Designing a minibinder against a TIP41-like protein

A tyrosine on one of the target's strands offers a broad aromatic surface to a binder, amid many charged side chains. The target is the TIP41-like protein from Spiruromorpha, possibly one domain of it, and the binder is an 89-residue helical miniprotein. All structures and outcomes here come from computation, and none is measured at the bench.

Target sequence: MDIKHGQRIRLRGGSNVADKLLKALENTVVKEEFVFGDISVAVTRDHILSSQCHHPETMNNYWGQCQVCEYTHMLKLPHLPDMIFPNNSVVITYPDEPEIRISFNALDALKSVDVTSYPDVEVGPSKKWQRSRSDVNRLRGSSQPFDWTYTSNYKGTVEGYTVASTKETISIETLKRRDPISFYSQLTLYEDELADHGSSEMSIRLRAMPTCLFLLCRFYLRIDGVLVRICDTRLYKELDSDTFLRQWTRRELKLANSSPLVRSNVLDPDVIYDYLPIVEEEMTKLIPIRCCT

Starting binder: MISLKARRILQELKQYFKKQIQEMYADGELIEENIEDLIEEAEEIFDIVKEELPEDAEDFEKYYRRIKRTLRLILNGGDNPSEYIYKNF

Predicted structure:
Amino acid sequence: MDIKHGQRIRLRGGSNVADKLLKALENTVVKEEFVFGDISVAVTRDHILSSQCHHPETMNNYWGQCQVCEYTHMLKLPHLPDMIFPNNSVVITYPDEPEIRISFNALDALKSVDVTSYPDVEVGPSKKWQRSRSDVNRLRGSSQPFDWTYTSNYKGTVEGYTVASTKETISIETLKRRDPISFYSQLTLYEDELADHGSSEMSIRLRAMPTCLFLLCRFYLRIDGVLVRICDTRLYKELDSDTFLRQWTRRELKLANSSPLVRSNVLDPDVIYDYLPIVEEEMTKLIPIRCCT
Amino acid sequence: MISLKARRILQELKQYFKKQIQEMYADGELIEENIEDLIEEAEEIFDIVKEELPEDAEDFEKYYRRIKRTLRLILNGGDNPSEYIYKNF
């Protein structure tokens, strides 16, 4: 973006960005690497998984299954999310010790789907339908678990670290500074529209500033008229520290108990976030296990 | 219902706009003129991608309205964009 002379000159800027995006889709993978102190960060953004299993009739072999079949077998979910980005990942390593790693990916996130936290949903005829049929006034809604939210307790895939509880906190004041952004990436792991009854999404945002690295892995859930939930994993490292701080939180609010202001803003996770009480929290320190000590 | 190609484009657009917002914040450039320029850029980009992928136009429009709303909230927040940046990263 160039704003020389205070003019609003963005001629063909958006056209150029759109053209680059459309052309880049012919090349299937975006890979970015960034070095932050003694660690290396690798980000991959790739295509989504096909939503349907399409085995050619001529491929009647037992050695190959498509990723749809593999995910269906491994995950044991009622059905897969509408959108899975199977090759999207963030991988944090030490170049000389690659077995010490933290990674985020869609498969591991979906393996951590929490089947015990499904909300109960009132199910019954619409009020419009009920008013048209006075002889059915004794029909009642029932409370049933909503079994396909894809809520995940995923906190990253951690290898070669000791994980310990801590009272240390992530420096919010550091994250609010106007430091130059040395590296930034945002990617999606999976998404679902809940058969048009809401939205479920797990995404990652990663930024590096001169003195710290920060990653947010956010799960957002909205069940229309029922529930909003945000599960965040925040991963934080200062340049001069050997350790990561990891904060996990679950925030949620049942919409029947919410103000009109909350209900009018449920579509925007960035606005609704502050209205959601924390219902679970975990603070840990990730300490690398060095093989040469 | 949204096509595979459109979902990939939306992923790259999410990356692009979030990066622009972060960089503008870092540079002290989250001001009315620049935010209005970014909204105009977004409108242009989404008009082009909707024309190229008309079956996905509704989903592109949803994201455009979301990005536009976000940018308007930053303007209306005045002196406290840091709270938005902390939460949206």

Every mutation is in the binder. Each mutant is made from the running best, initially the starting design, and compared with it.

1. Q11->Y + A26->V + E40->F is predicted to be strongly deleterious. In the starting design, binder Q11 hydrogen bonds to the target's D46 backbone and N88 while lying against R45 and F85. Binder A26 touches target I181, and binder E40 has no steady partner. The mutant cannot be placed reliably, so its contacts are unknown and no single mutation can be blamed.

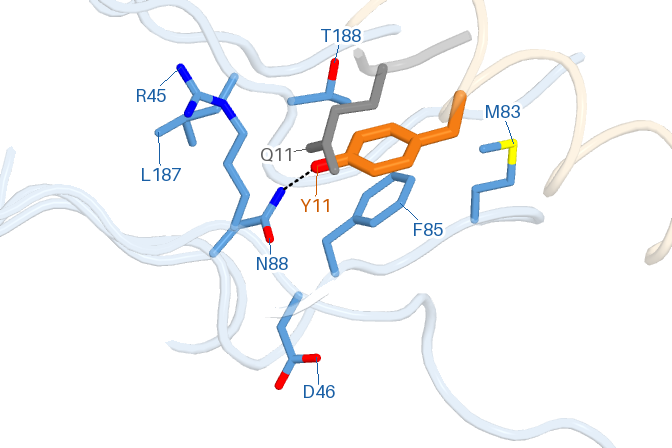
Q11->Y near target R45, D46, F85 and N88, with the old side chain gray, the new one orange and target residues blue. These views use one predicted model apiece and draw its polar contacts as dashes; the description keeps to bonds found in a majority of the models.

2. For R7->F + E40->K + E83->K, the predicted effect is strongly deleterious. Binder R7 rests on target I48 and M83, and binder E83, in helix 4, forms a salt bridge with target K176. A lysine there could turn attraction into repulsion, but with three changes and no trustworthy model of the complex, this remains a guess.

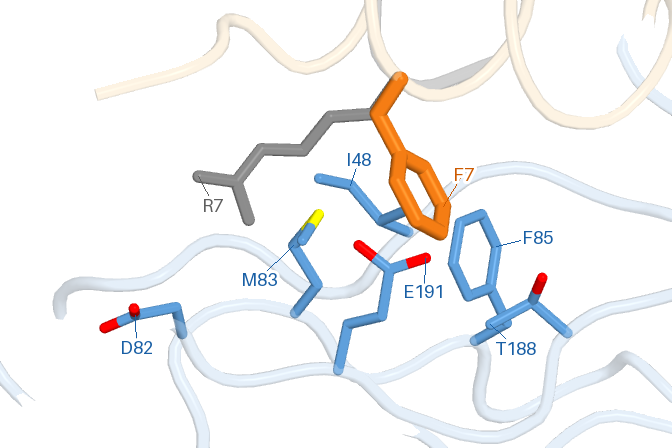
R7->F, laid onto the earlier design's pose, near target I48, M83 and F85.

3. R7->M alone is predicted to be neutral. This helix 1 side chain keeps target M83 and trades I48 for F85. These neighbors are nonpolar, so methionine can probably do the work of arginine's hydrocarbon stem. The starting design remains the running best.

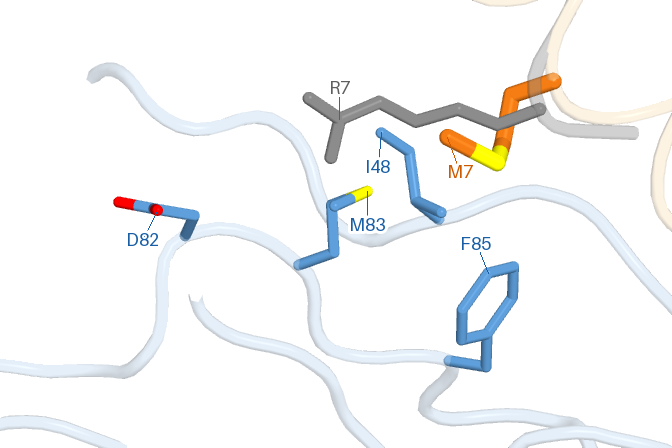
R7->M beside target I48, D82, M83 and F85.

4. The prediction for Q11->R is strongly deleterious. Arginine touches target F85 and T188 but loses glutamine's hydrogen bonds to D46 and N88, and the binder shifts position. A longer, positive side chain seems a poor fit for this polar niche beside target R45.

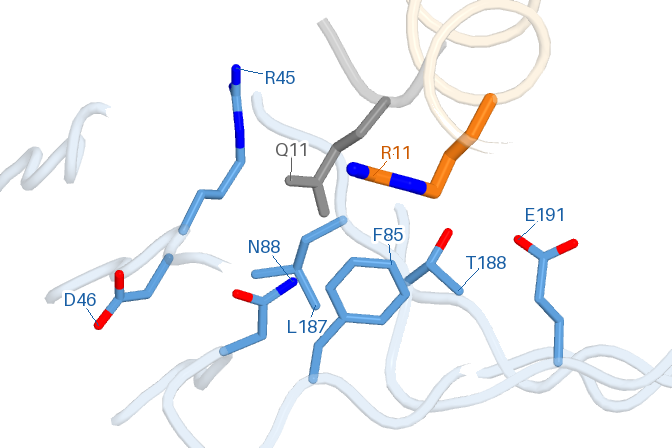
Q11->R among target R45, D46, F85, N88 and T188.

5. R66->L, in helix 3, is predicted to be neutral. Arginine only grazes target P269, and leucine only grazes L267 and D268. The position appears too peripheral for this swap to matter, and the mutation is not kept.

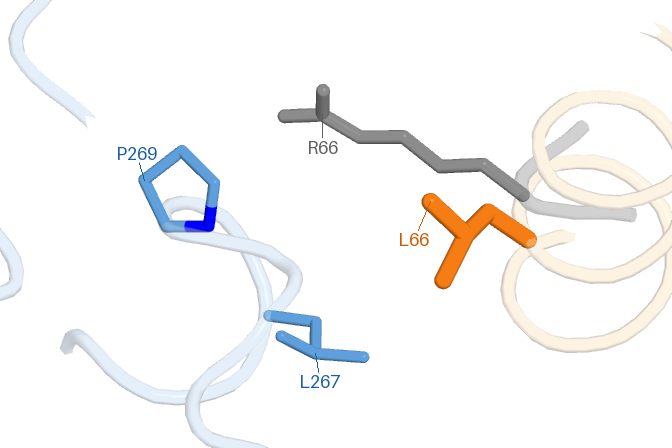
R66->L near target L267 and P269.

6. Q11->L is predicted to be strongly deleterious. Like arginine, leucine reaches target F85 and T188 and loses both hydrogen bonds, while nearby binder Q15 loses its bond to the target's Y184 backbone. Since charged and nonpolar replacements both fare badly, the likely requirement is glutamine's amide, which can donate and accept hydrogen bonds at just this reach.

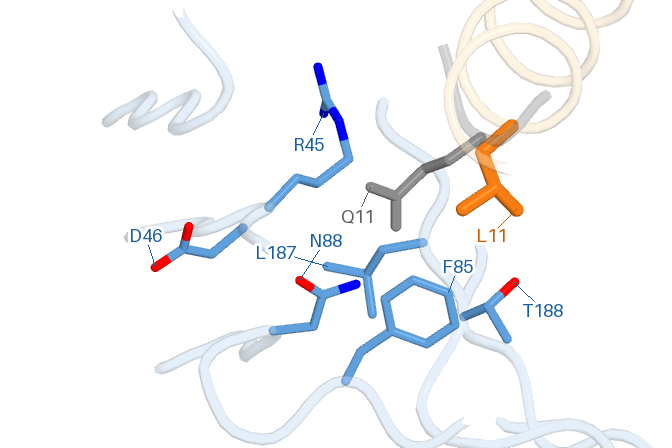
Q11->L among target R45, D46, F85, N88 and T188.

7. With Q22->L, the predicted effect is beneficial. Glutamine, late in helix 1, lies on target I181 and Y184, the tyrosine introduced above. Leucine keeps both and adds R207, while binder Y25 gains a backbone hydrogen bond to target R178. This glutamine shows no hydrogen bonds to the target, so a nonpolar side chain plausibly covers the patch at little cost. The mutant becomes the running best.

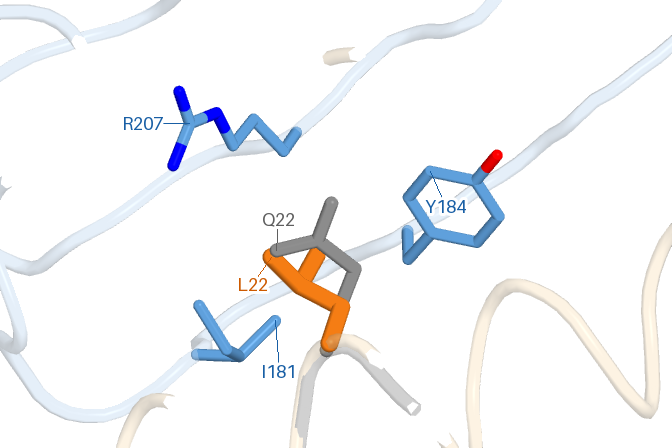
Q22->L against target I181, Y184 and R207.

8. E23->Y + K87->L + F89->Q is predicted to be strongly deleterious. Binder Y23 gains contact with target I181, but the C-terminus rearranges. Position 87 gives up its salt bridge with target D274 and its contact with Y273, and its backbone bond moves from R218 to R207. Position 89 leaves target Y184 and R207 for Y273. The disturbed tail may explain the loss, though no mutation is isolated.

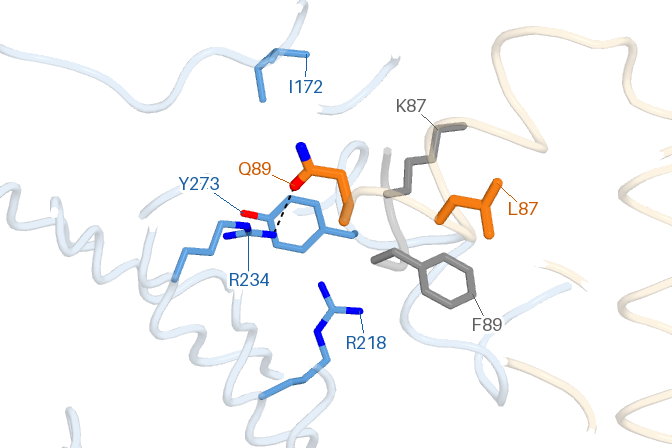
F89->Q and K87->L, with the old binder laid onto the new pose, near target I172, R218, R234 and Y273.

9. Y84->W, in helix 4, is predicted to be deleterious. Tyrosine both rests on target D270 and hydrogen bonds to it, whereas tryptophan hardly reaches it. The bulkier ring, which lacks the hydroxyl, probably fits this spot less well. Binder K18, E41 and E44 also lose contacts.

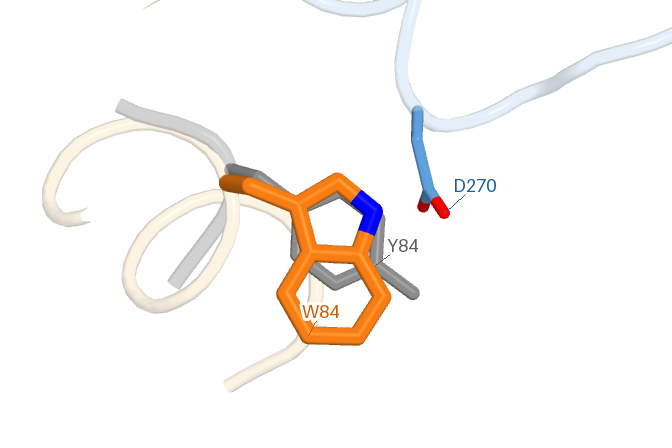
Y84->W beside target D270.

10. The predicted effect of E41->F is neutral. In helix 2, glutamate touches target G13 and G14 and bonds to the G14 backbone, while phenylalanine lies on L11 and V17. New nonpolar contact may roughly offset the lost bond, and the running best stands.

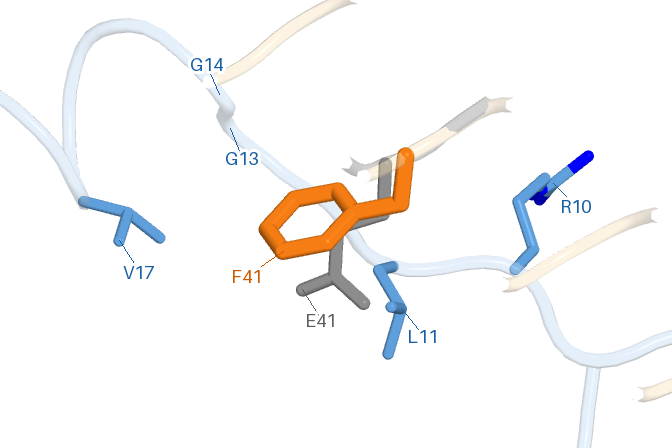
E41->F near target L11, G13, G14 and V17.

11. K87->N is predicted to be neutral. Asparagine replaces the salt bridge to target D274 with a hydrogen bond, keeps Y273 and the backbone bond to R218, and adds a backbone bond to R234. Positive charge thus seems dispensable here. Binder Y84 also loses its bond to target D270, suggesting that this bond alone does not explain mutant 9. The mutation is not kept.

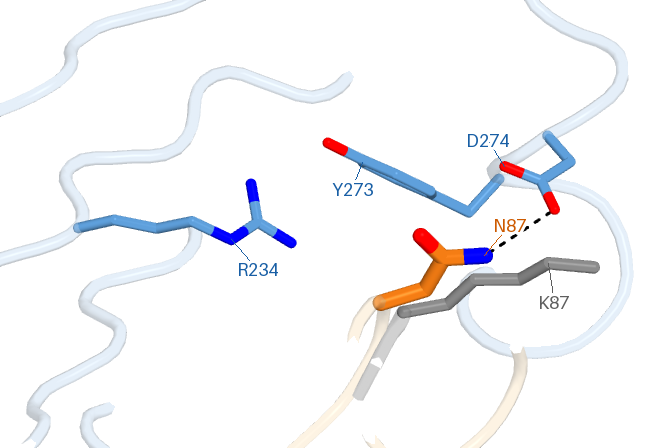
K87->N beside target R234, Y273 and D274.

12. For I48->T, in binder helix 2, the prediction is neutral. Threonine touches target S15 and A18 just as isoleucine does. Both side chains branch close to the backbone, and the smaller one apparently suffices. The running best is unchanged.

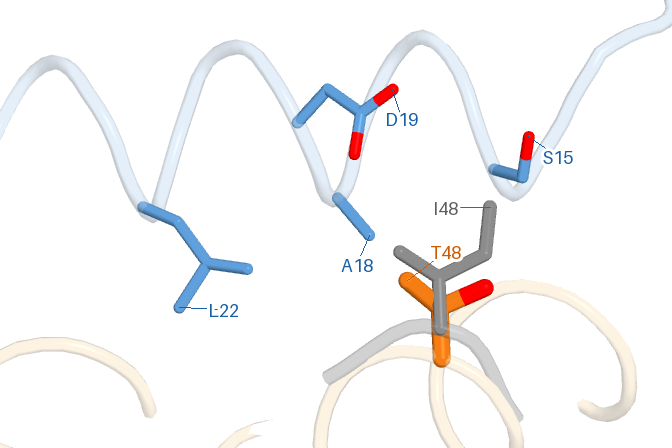
I48->T near target S15, A18, D19 and L22.

13. R7->M + K14->E + E41->F is predicted to be beneficial. Binder M7 now touches target I48, M83 and F85 together. Position 14 loses its salt bridge with target E201 and merely brushes Q186, while binder F41 only skims target R10. These contacts do not readily explain the gain. The mutations at 7 and 41 were each neutral alone, but on differing backgrounds, and K14->E has no separate test, so credit belongs to the combination. All three join L22 in the running best.

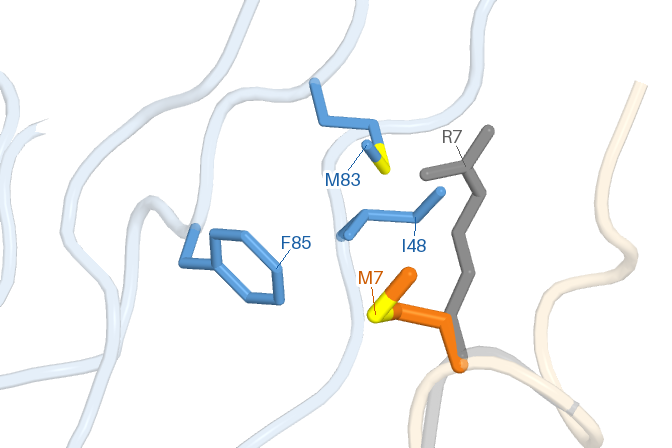
R7->M against target I48, M83 and F85.

14. R8->H + E33->D + K87->F is predicted to be deleterious. Binder H8 keeps target A24 and the T28 backbone bond but loses D46 and H47. Binder D33 no longer makes glutamate's salt bridge with the target's R8. Binder F87 stays against target Y273 and D274, without the salt bridge. Shorter reach at 8 and 33 could matter, but the three effects cannot be separated.

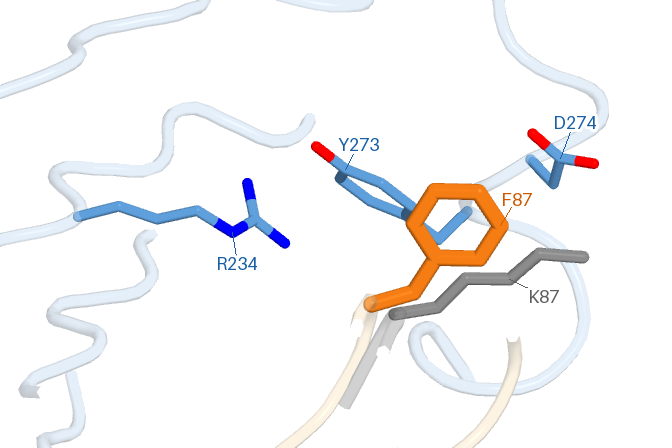
K87->F beside target R234, Y273 and D274.

15. S82->G, in helix 4, is predicted to be neutral. Serine rests against target K176, and glycine scarcely meets it. That small contact seems to contribute little, and the mutation is not kept.

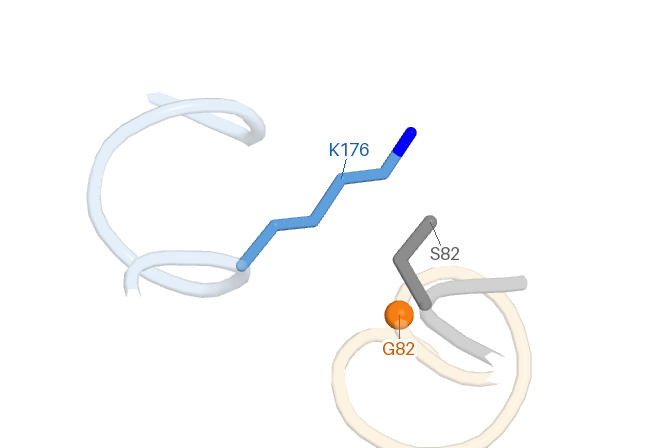
S82->G near target K176.

The best design overall is mutant 13, carrying R7->M + K14->E + Q22->L + E41->F. It is predicted to be far better than the start, and its interface is modelled with confidence.

Final binder: MISLKAMRILQELEQYFKKQILEMYADGELIEENIEDLIEFAEEIFDIVKEELPEDAEDFEKYYRRIKRTLRLILNGGDNPSEYIYKNF

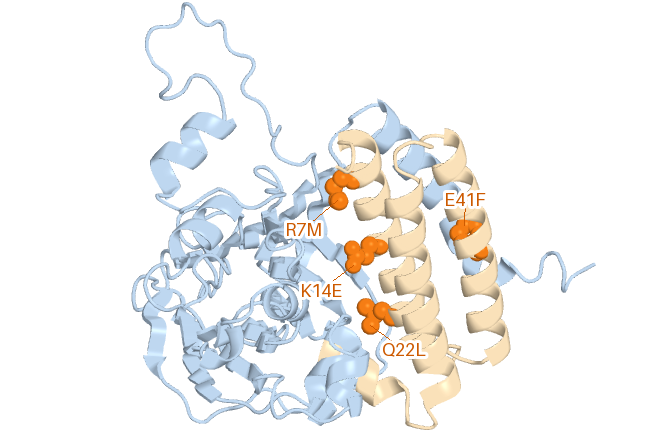
The final complex, with the target pale blue, the binder pale orange and side chains that differ from the start as orange spheres.

The predictions favor a binder that engages this target mainly through helix 1, helix 4 and the tail. In helix 1, they favor glutamine at 11, bonding to target D46 and N88, and leucine at 22, covering target I181 and Y184. Binder position 7 accepts methionine against target I48, M83 and F85. Binder R8, Q15 and Y25 bond to the target's backbone in the model, though none is tested singly.

In helix 4, the predictions favor tyrosine at 84 against target D270, and lysine or asparagine at 87 facing target D274. Binder E83 pairs with target K176, and binder F89 lies on target Y184; both are changed only in combinations that fare badly, so keeping them is the cautious choice. Binder positions 41, 48, 66 and 82 tolerate the substitutions tried. The clearest things to avoid are arginine or leucine at 11 and tryptophan at 84. More generally, the predictions favor adding nonpolar surface where the target is already nonpolar, while preserving well-placed polar side chains such as binder Q11.